Fitting an antibody to an arginine-rich site

Arginine is a demanding partner: its charged tip needs salt bridges or hydrogen bonds when buried, while its long stem favors nonpolar company. The site on this YgiT-type zinc finger domain-containing protein from Clostridiaceae presents a cluster of arginines to an antibody Fv. All structures and binding outcomes here are computed predictions, not experimental measurements.

Target sequence: MDNKLRCFLCGEELIEGTSDVRAGWGRYRVRFYGVRSLICEGCGDTIFSKYDVFIIQSLSKLFLEFPFAQRPKKMDLTNVYDLFIENEQLIYNIDIKELKLYEDKGIYSFSREELIMYTDKKMMHA

Starting antibody: VH: QVQLQQSGAELARPGASVKLSCKASGYITQYNDFNWVKQRTGQGLEWIGEIFLLNGATYYNEKFKGKATLTADKSSSTAYMQLSSLTSEDSAVYFCTRIYSSFDDPGIAFDYWGQGTLVTVSA VL: QAVVTQESALTTSPGETVTLTCRSSTGAVATDGFFNWVQEKPDHLFTGLIGGTSNRLPGVPARFSGSLIGDKAALTITGAQTEDEAIYFCALLGENYDVFGGGTKLTVL

Modelled complex:
Amino acid sequence: MDNKLRCFLCGEELIEGTSDVRAGWGRYRVRFYGVRSLICEGCGDTIFSKYDVFIIQSLSKLFLEFPFAQRPKKMDLTNVYDLFIENEQLIYNIDIKELKLYEDKGIYSFSREELIMYTDKKMMHA
Amino acid sequence: QVQLQQSGAELARPGASVKLSCKASGYITQYNDFNWVKQRTGQGLEWIGEIFLLNGATYYNEKFKGKATLTADKSSSTAYMQLSSLTSEDSAVYFCTRIYSSFDDPGIAFDYWGQGTLVTVSA
Amino acid sequence: QAVVTQESALTTSPGETVTLTCRSSTGAVATDGFFNWVQEKPDHLFTGLIGGTSNRLPGVPARFSGSLIGDKAALTITGAQTEDEAIYFCALLGENYDVFGGGTKLTVL
Repeated sequence: MDNKLRCFLCGEELIEGTSDVRAGWGRYRVRFYGVRSLICEGCGDTIFSKYDVFIIQSLSKLFLEFPFAQRPKKMDLTNVYDLFIENEQLIYNIDIKELKLYEDKGIYSFSREELIMYTDKKMMHA
Repeated sequence: QVQLQQSGAELARPGASVKLSCKASGYITQYNDFNWVKQRTGQGLEWIGEIFLLNGATYYNEKFKGKATLTADKSSSTAYMQLSSLTSEDSAVYFCTRIYSSFDDPGIAFDYWGQGTLVTVSA
Repeated sequence: QAVVTQESALTTSPGETVTLTCRSSTGAVATDGFFNWVQEKPDHLFTGLIGGTSNRLPGVPARFSGSLIGDKAALTITGAQTEDEAIYFCALLGENYDVFGGGTKLTVL
């Protein structure tokens, strides 16, 4: 009996994990770290849900509002990705002008605490 | 490593059209594009426009809209530039070059250049 | 449209450090695009040197470096060699446009 998700390529069981995702828009390139995925331990293939892809595409579109040379090229979502999963309305209500991005050695991130506060503020009055 | 091979020199009369080509060989990715640059003696370099190999999207310097038309053939990794309604002002060496943009390195750059194609427009 | 300005000519000697500069007419150097440095040697031999304002492209000798100095992009050659005699173009590479400077002719005597 096979009640588990199976890799399309090799038939091995898929496990939950995180992976990086590359996105591009013309001359702009950005890599996201810590994205939820299913991973085949047999062949290494990774699978992203439609919602995971939507999160990445939506964030990329927000970054397009930055001046071209100031757009993040590397974005680490590891410590905040669960917030997008738990609160599906968060991605629809993010205003990059209202949230601060932090940078360390070329890798950008949100403050988890500030994103939680932002979510509470936006959702409490909806 | 990428090499850009351009077509040979062109001699044309005013009012004619010419079509230049630029063939890429070596490592090609879906994020490669082709850029065209004009060099007249003593006038430096002018960017003409860009075409993305994968989907054919184009962007032009406003000065060259109506003068230059960029196309590409994905299957042969070849970009083309047609120059129309030629005048003596179009006499120049034309280069193709590529934008290097990486997910690992910051910024963008023109890294590889073709050898240039001389276009001479004479009465 | 932006205008990119460079020194027209500079002279140096082998072993000396020389800095070429590049300024955009729109002012601040880092918001509209990335600065790029390209070397032209005789018979239209173009080689990319610096991208993203400061990142040396693969295979470019370590004596070449890019930086910002005030509101200008700078190309520094530390320990110039006679083979560095060339024309150096700066370009502002935007999202869907590019602007070249007039080029700096570097003479190494």

Numbering is sequential along each chain. Antibody residues are marked HC or LC for heavy or light chain, and unmarked residues are the target's.

Initially, loop residue R27 is surrounded by HC N35, HC E50, HC I99 and LC D98. CDR-H3 reaches the strands bearing R22, R29 and R31, while the light chain meets helical F68 and A69 and neighboring R71. Each mutant is built on and compared with the baseline, the best design so far.

HC Y31D, in CDR-H1, gives a predicted gain and becomes the baseline. Aspartate keeps tyrosine's backbone hydrogen bond and packing with R29 and adds a salt bridge, the likely benefit of placing an acid here. HC D104 also switches its salt bridge from R31 to K74.

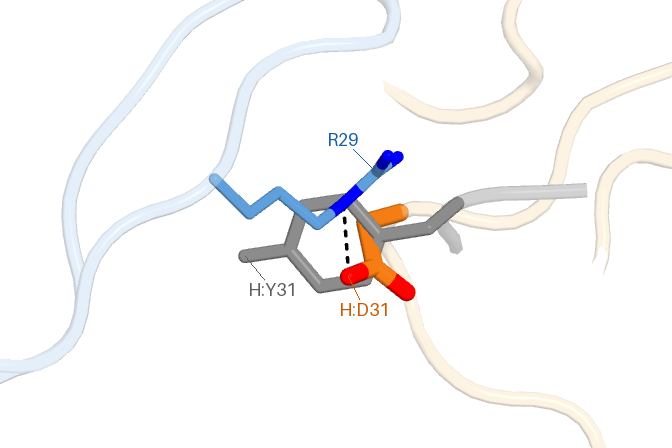
HC Y31D beside R29, with the old side chain gray, the new one orange and target residues blue. The close-ups each come from a single predicted structure, whose polar contacts are dashed; the discussion ignores those that don't recur across predictions.

Combining HC N35D, HC F103V and LC A30S is expected to reduce affinity. HC D35 turns a hydrogen bond to R27 into a salt bridge, but the smaller valine in CDR-H3 no longer reaches R22, and HC E50 and HC I99 stop packing against R27. LC position 30 remains peripheral. Lost packing may outweigh the added charge pair.

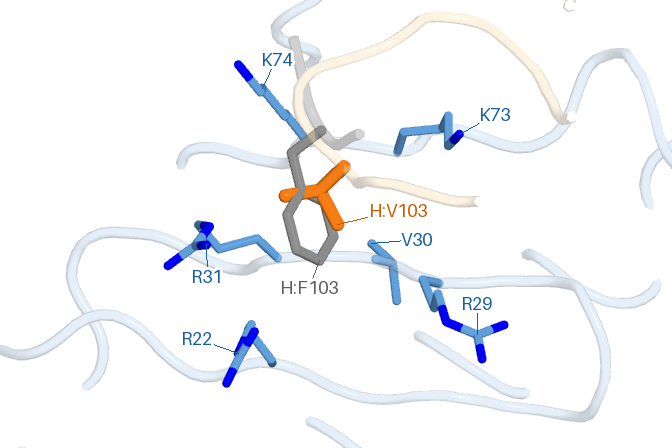
HC F103V with R22, R29, V30, R31, K73 and K74.

HC F103W alone ranks worse. Tryptophan retains R22 and R29 and picks up A23, but gives up V30 and R31, while HC S101 loses its hydrogen bond to K73. The larger ring seems to sit less well on the strands in this background.

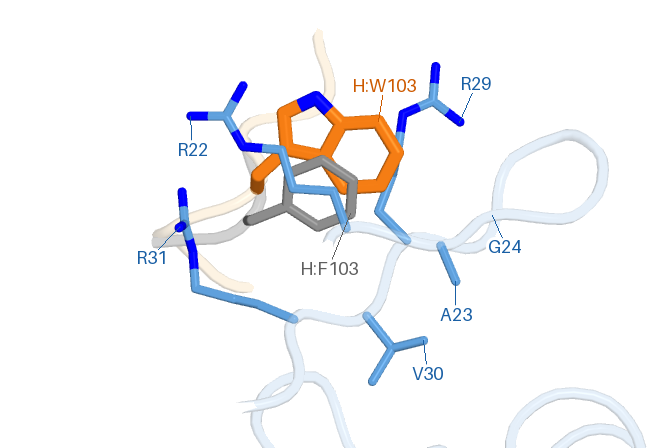
HC F103W with R22, A23, G24, R29, V30 and R31, the old binder superposed on the new pose.

With HC F52L, in CDR-H2, predicted affinity decreases. Leucine still touches G26, so the direct contact explains little, although HC I99 loses R27. A flat ring may cover the exposed backbone of a glycine better than a branched side chain does.

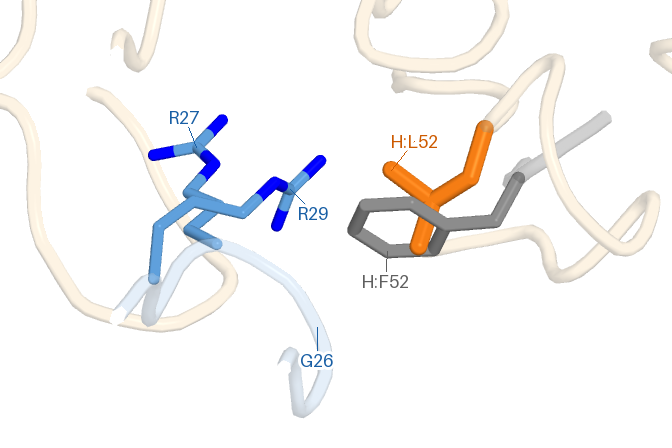
HC F52L near G26, R27 and R29.

The mutant carrying HC S101Y, LC F34L, LC L93P and LC Y97V ranks far worse and cannot be placed reliably on the target. In the baseline, HC S101 hydrogen-bonds to K73, LC F34 lies against F68 and A69, LC L93 grazes R27 and F68, and the LC Y97 backbone bonds to R27. Proline could distort CDR-L3, but no single cause is separable.

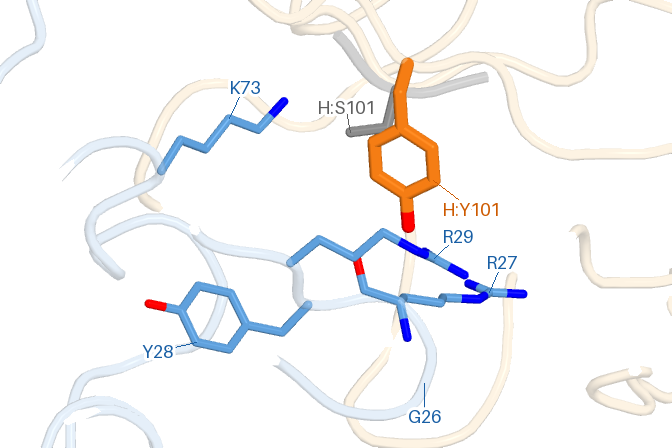
HC S101Y overlaid on the earlier pose, with G26, R27, Y28, R29 and K73.

HC D31E, HC N35S, LC T31P and LC Y97K together bring a large predicted loss. HC E31 keeps only the backbone bond to R29, and the hydrogen bonds from HC position 35 and LC position 97 to R27 disappear. In CDR-L1, LC P31 loses the backbone bond to A69, plausibly because proline has no amide hydrogen. The damage may be cumulative.

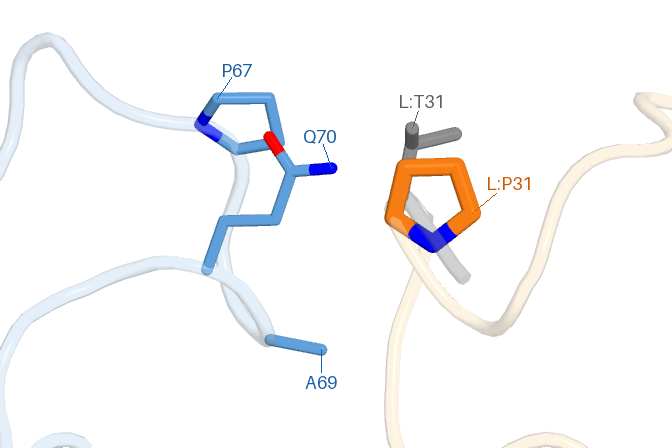
LC T31P beside P67, A69 and Q70.

Predicted affinity falls sharply with LC G33W, LC F34I, LC G94I and LC E95D, and no dependable pose emerges. These positions had faced F68 and A69, bonded to R27 through the LC G94 backbone, and paired with R71 through LC E95. Replacing two glycines with bulky residues could crowd the interface or reshape the loops.

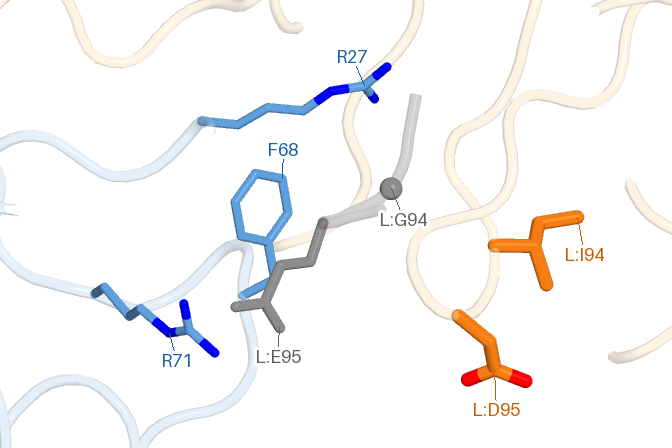
LC E95D and LC G94I overlaid on the earlier pose, with R27, F68 and R71.

With HC N32D, LC T31K and LC E95D, the modelled interface improves, and this becomes the baseline. HC position 32 makes no stable contact before or after. LC K31 keeps the backbone bond to A69 and trades packing with P67 for Q70, while LC D95 preserves the F68 contact and R71 salt bridge. R27 gains a salt bridge from HC D33 and contacts with HC S101, though HC E50 and HC I99 no longer pack against it, and HC D31 loses its backbone bond to R29. The rearrangement may help, but no substitution can be credited alone.

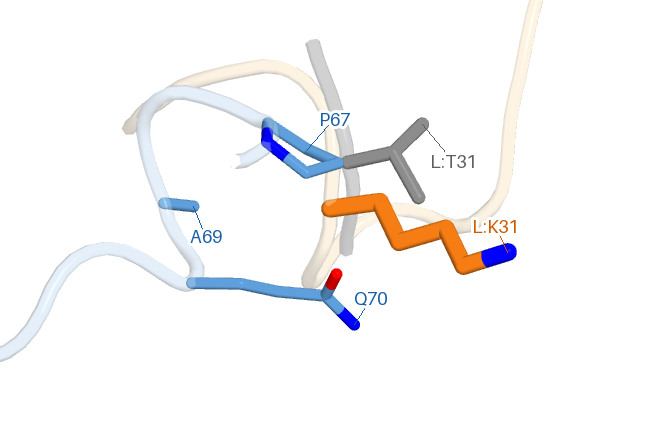
LC T31K beside P67, A69 and Q70.

A large predicted loss follows HC S102T, HC F103L, LC G33Q and LC Y97W, leaving the pose uncertain. Previously HC S102 and LC G33 only brushed the target, LC Y97 bonded to R27, and HC F103 spanned R22, A23, R29 and V30. Losing that ring or enlarging the glycine are both possible causes.

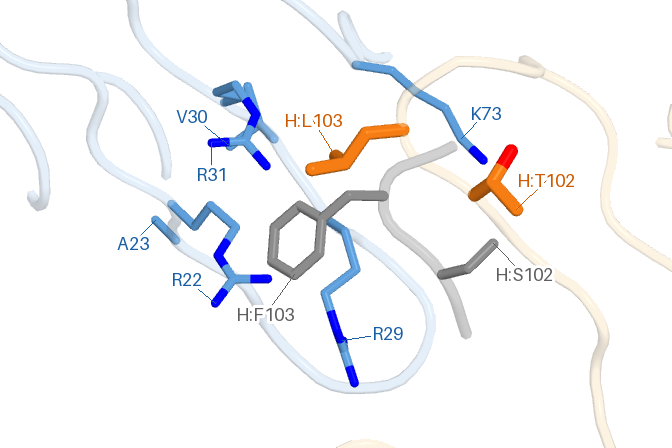
HC F103L and HC S102T with R22, A23, R29, V30, R31 and K73.

LC G94A, which adds just a methyl group to CDR-L3, ranks far worse. Its backbone bond to R27 survives, while HC S101 loses packing with R27 and a backbone bond to R29. Those changes hardly explain so large an effect. The loop may need a conformation, or a close approach, that only glycine allows.

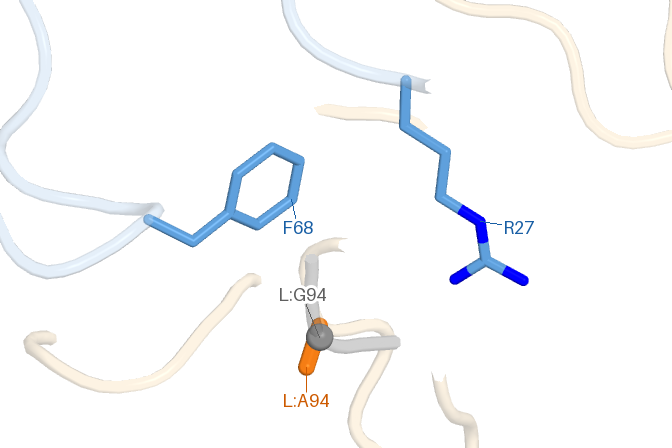
LC G94A near R27 and F68.

LC D98F is expected to reduce affinity greatly, and the complex is no longer modelled with confidence. The CDR-L3 aspartate had formed a salt bridge with R27. Phenylalanine probably crowds the arginine's tip while offering it no hydrogen-bond acceptor.

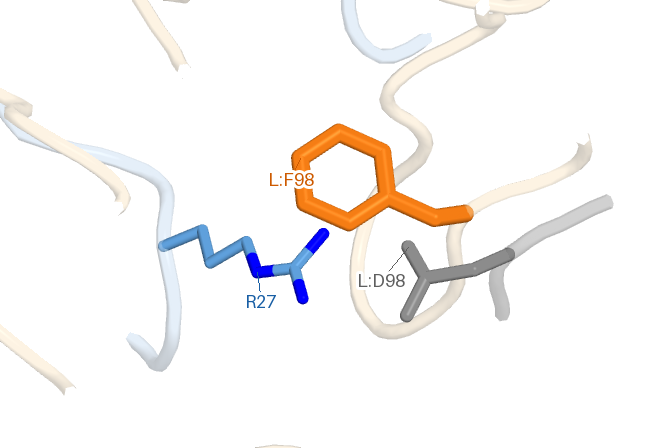
LC D98F beside R27.

Predicted affinity increases with HC D31E, HC S101I, LC N55Y and LC D98S, which are all carried forward. HC I101 gives up the serine's hydrogen bonds but still lies against R27 and R29, whose stems should suit a nonpolar side chain. LC S98 replaces the R27 salt bridge with a hydrogen bond, suggesting that this position can do without charge if it stays small and polar. HC position 31, already marginal, makes no stable contact, nor does LC position 55 in CDR-L2. Elsewhere, the HC S102 backbone bonds to K73 and HC D33 loses its bridge to R27. Individual contributions remain unresolved.

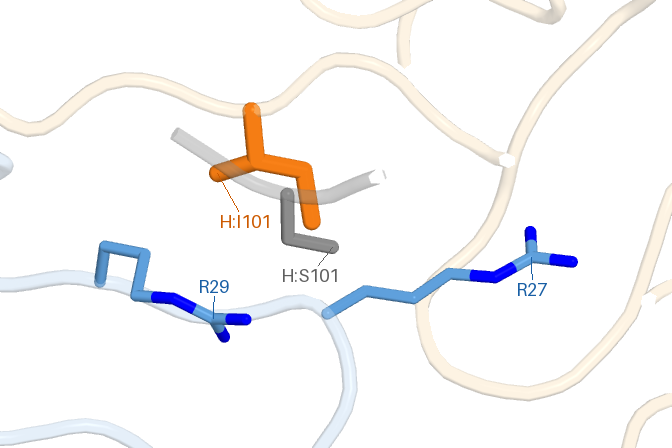
HC S101I beside R27 and R29.

On this baseline, HC F103W ranks about the same, so phenylalanine stays. Tryptophan covers R22, A23, R29 and V30, losing only R31. Keeping V30 may be why it is tolerated better than before, but its extra bulk brings no evident benefit.

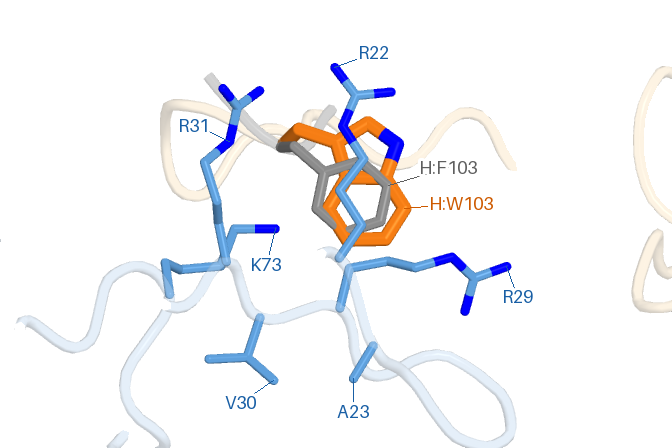
HC F103W with R22, A23, R29, V30, R31 and K73.

The modelled interface deteriorates with HC F103L, HC D104K and LC Y97W. Leucine loses A23 and V30, and lysine abolishes the R31 salt bridge, bringing positive charge toward a basic surface. LC W97 keeps the backbone bond to R27, so the CDR-H3 substitutions are the likelier culprits.

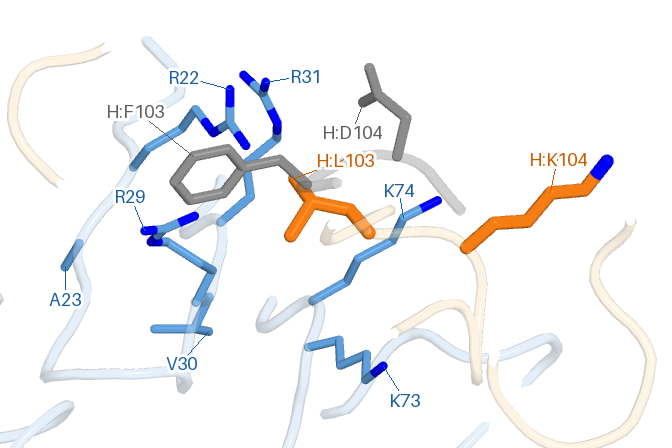
HC F103L and HC D104K with R22, A23, R29, V30, R31, K73 and K74.

HC F52V, HC I101L and LC D95N produce a large predicted loss. Valine no longer reaches G26, and asparagine replaces the salt bridge and packing with R71 by a hydrogen bond. HC L101 keeps isoleucine's partners, pointing suspicion toward the other two substitutions.

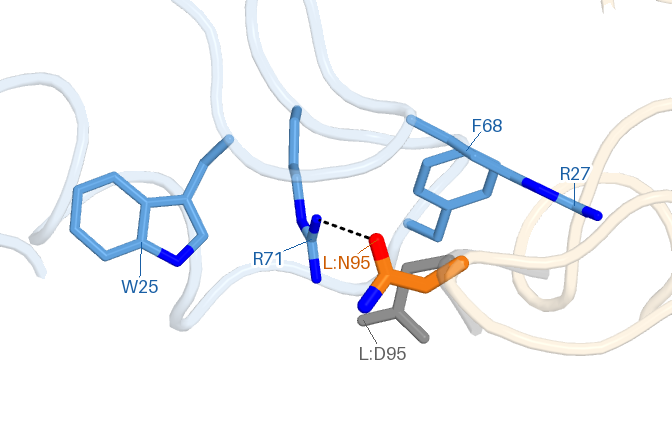
LC D95N with W25, R27, F68 and R71.

The best design overall differs from the start by HC Y31E, HC N32D, HC S101I, LC T31K, LC N55Y, LC E95D and LC D98S. It ranks far better than the starting antibody, although its predicted interface is only moderately confident.

Final antibody: VH: QVQLQQSGAELARPGASVKLSCKASGYITQEDDFNWVKQRTGQGLEWIGEIFLLNGATYYNEKFKGKATLTADKSSSTAYMQLSSLTSEDSAVYFCTRIYISFDDPGIAFDYWGQGTLVTVSA VL: QAVVTQESALTTSPGETVTLTCRSSTGAVAKDGFFNWVQEKPDHLFTGLIGGTSYRLPGVPARFSGSLIGDKAALTITGAQTEDEAIYFCALLGDNYSVFGGGTKLTVL

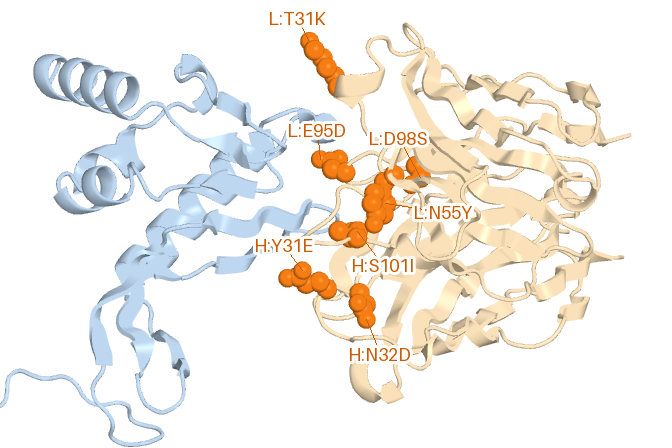
The final complex, with the target pale blue, the antibody pale orange and side chains that differ from the start as orange spheres.

The predictions favor enclosing R27 with mixed chemistry: an acid at HC 50, hydrogen-bonding side chains at HC 35 and LC 98, backbone bonds from LC 94 and LC 97, and nonpolar packing from HC 99 and HC 101. Around it, they favor phenylalanine at HC 103 across the strands, at HC 52 over G26, and at LC 34 beside F68 and A69, with acids at HC 104 and LC 95 for R31 and R71. An acid at HC 31 helps initially, though its contact does not persist.

Single substitutions argue against a side chain at LC 94, a bulky nonpolar residue at LC 98, leucine at HC 52 and extra bulk at HC 103. Combined mutants suggest, less firmly, avoiding smaller aliphatic residues at HC 103, proline in the contacting light-chain loops, and loss of the acids facing R31 and R71.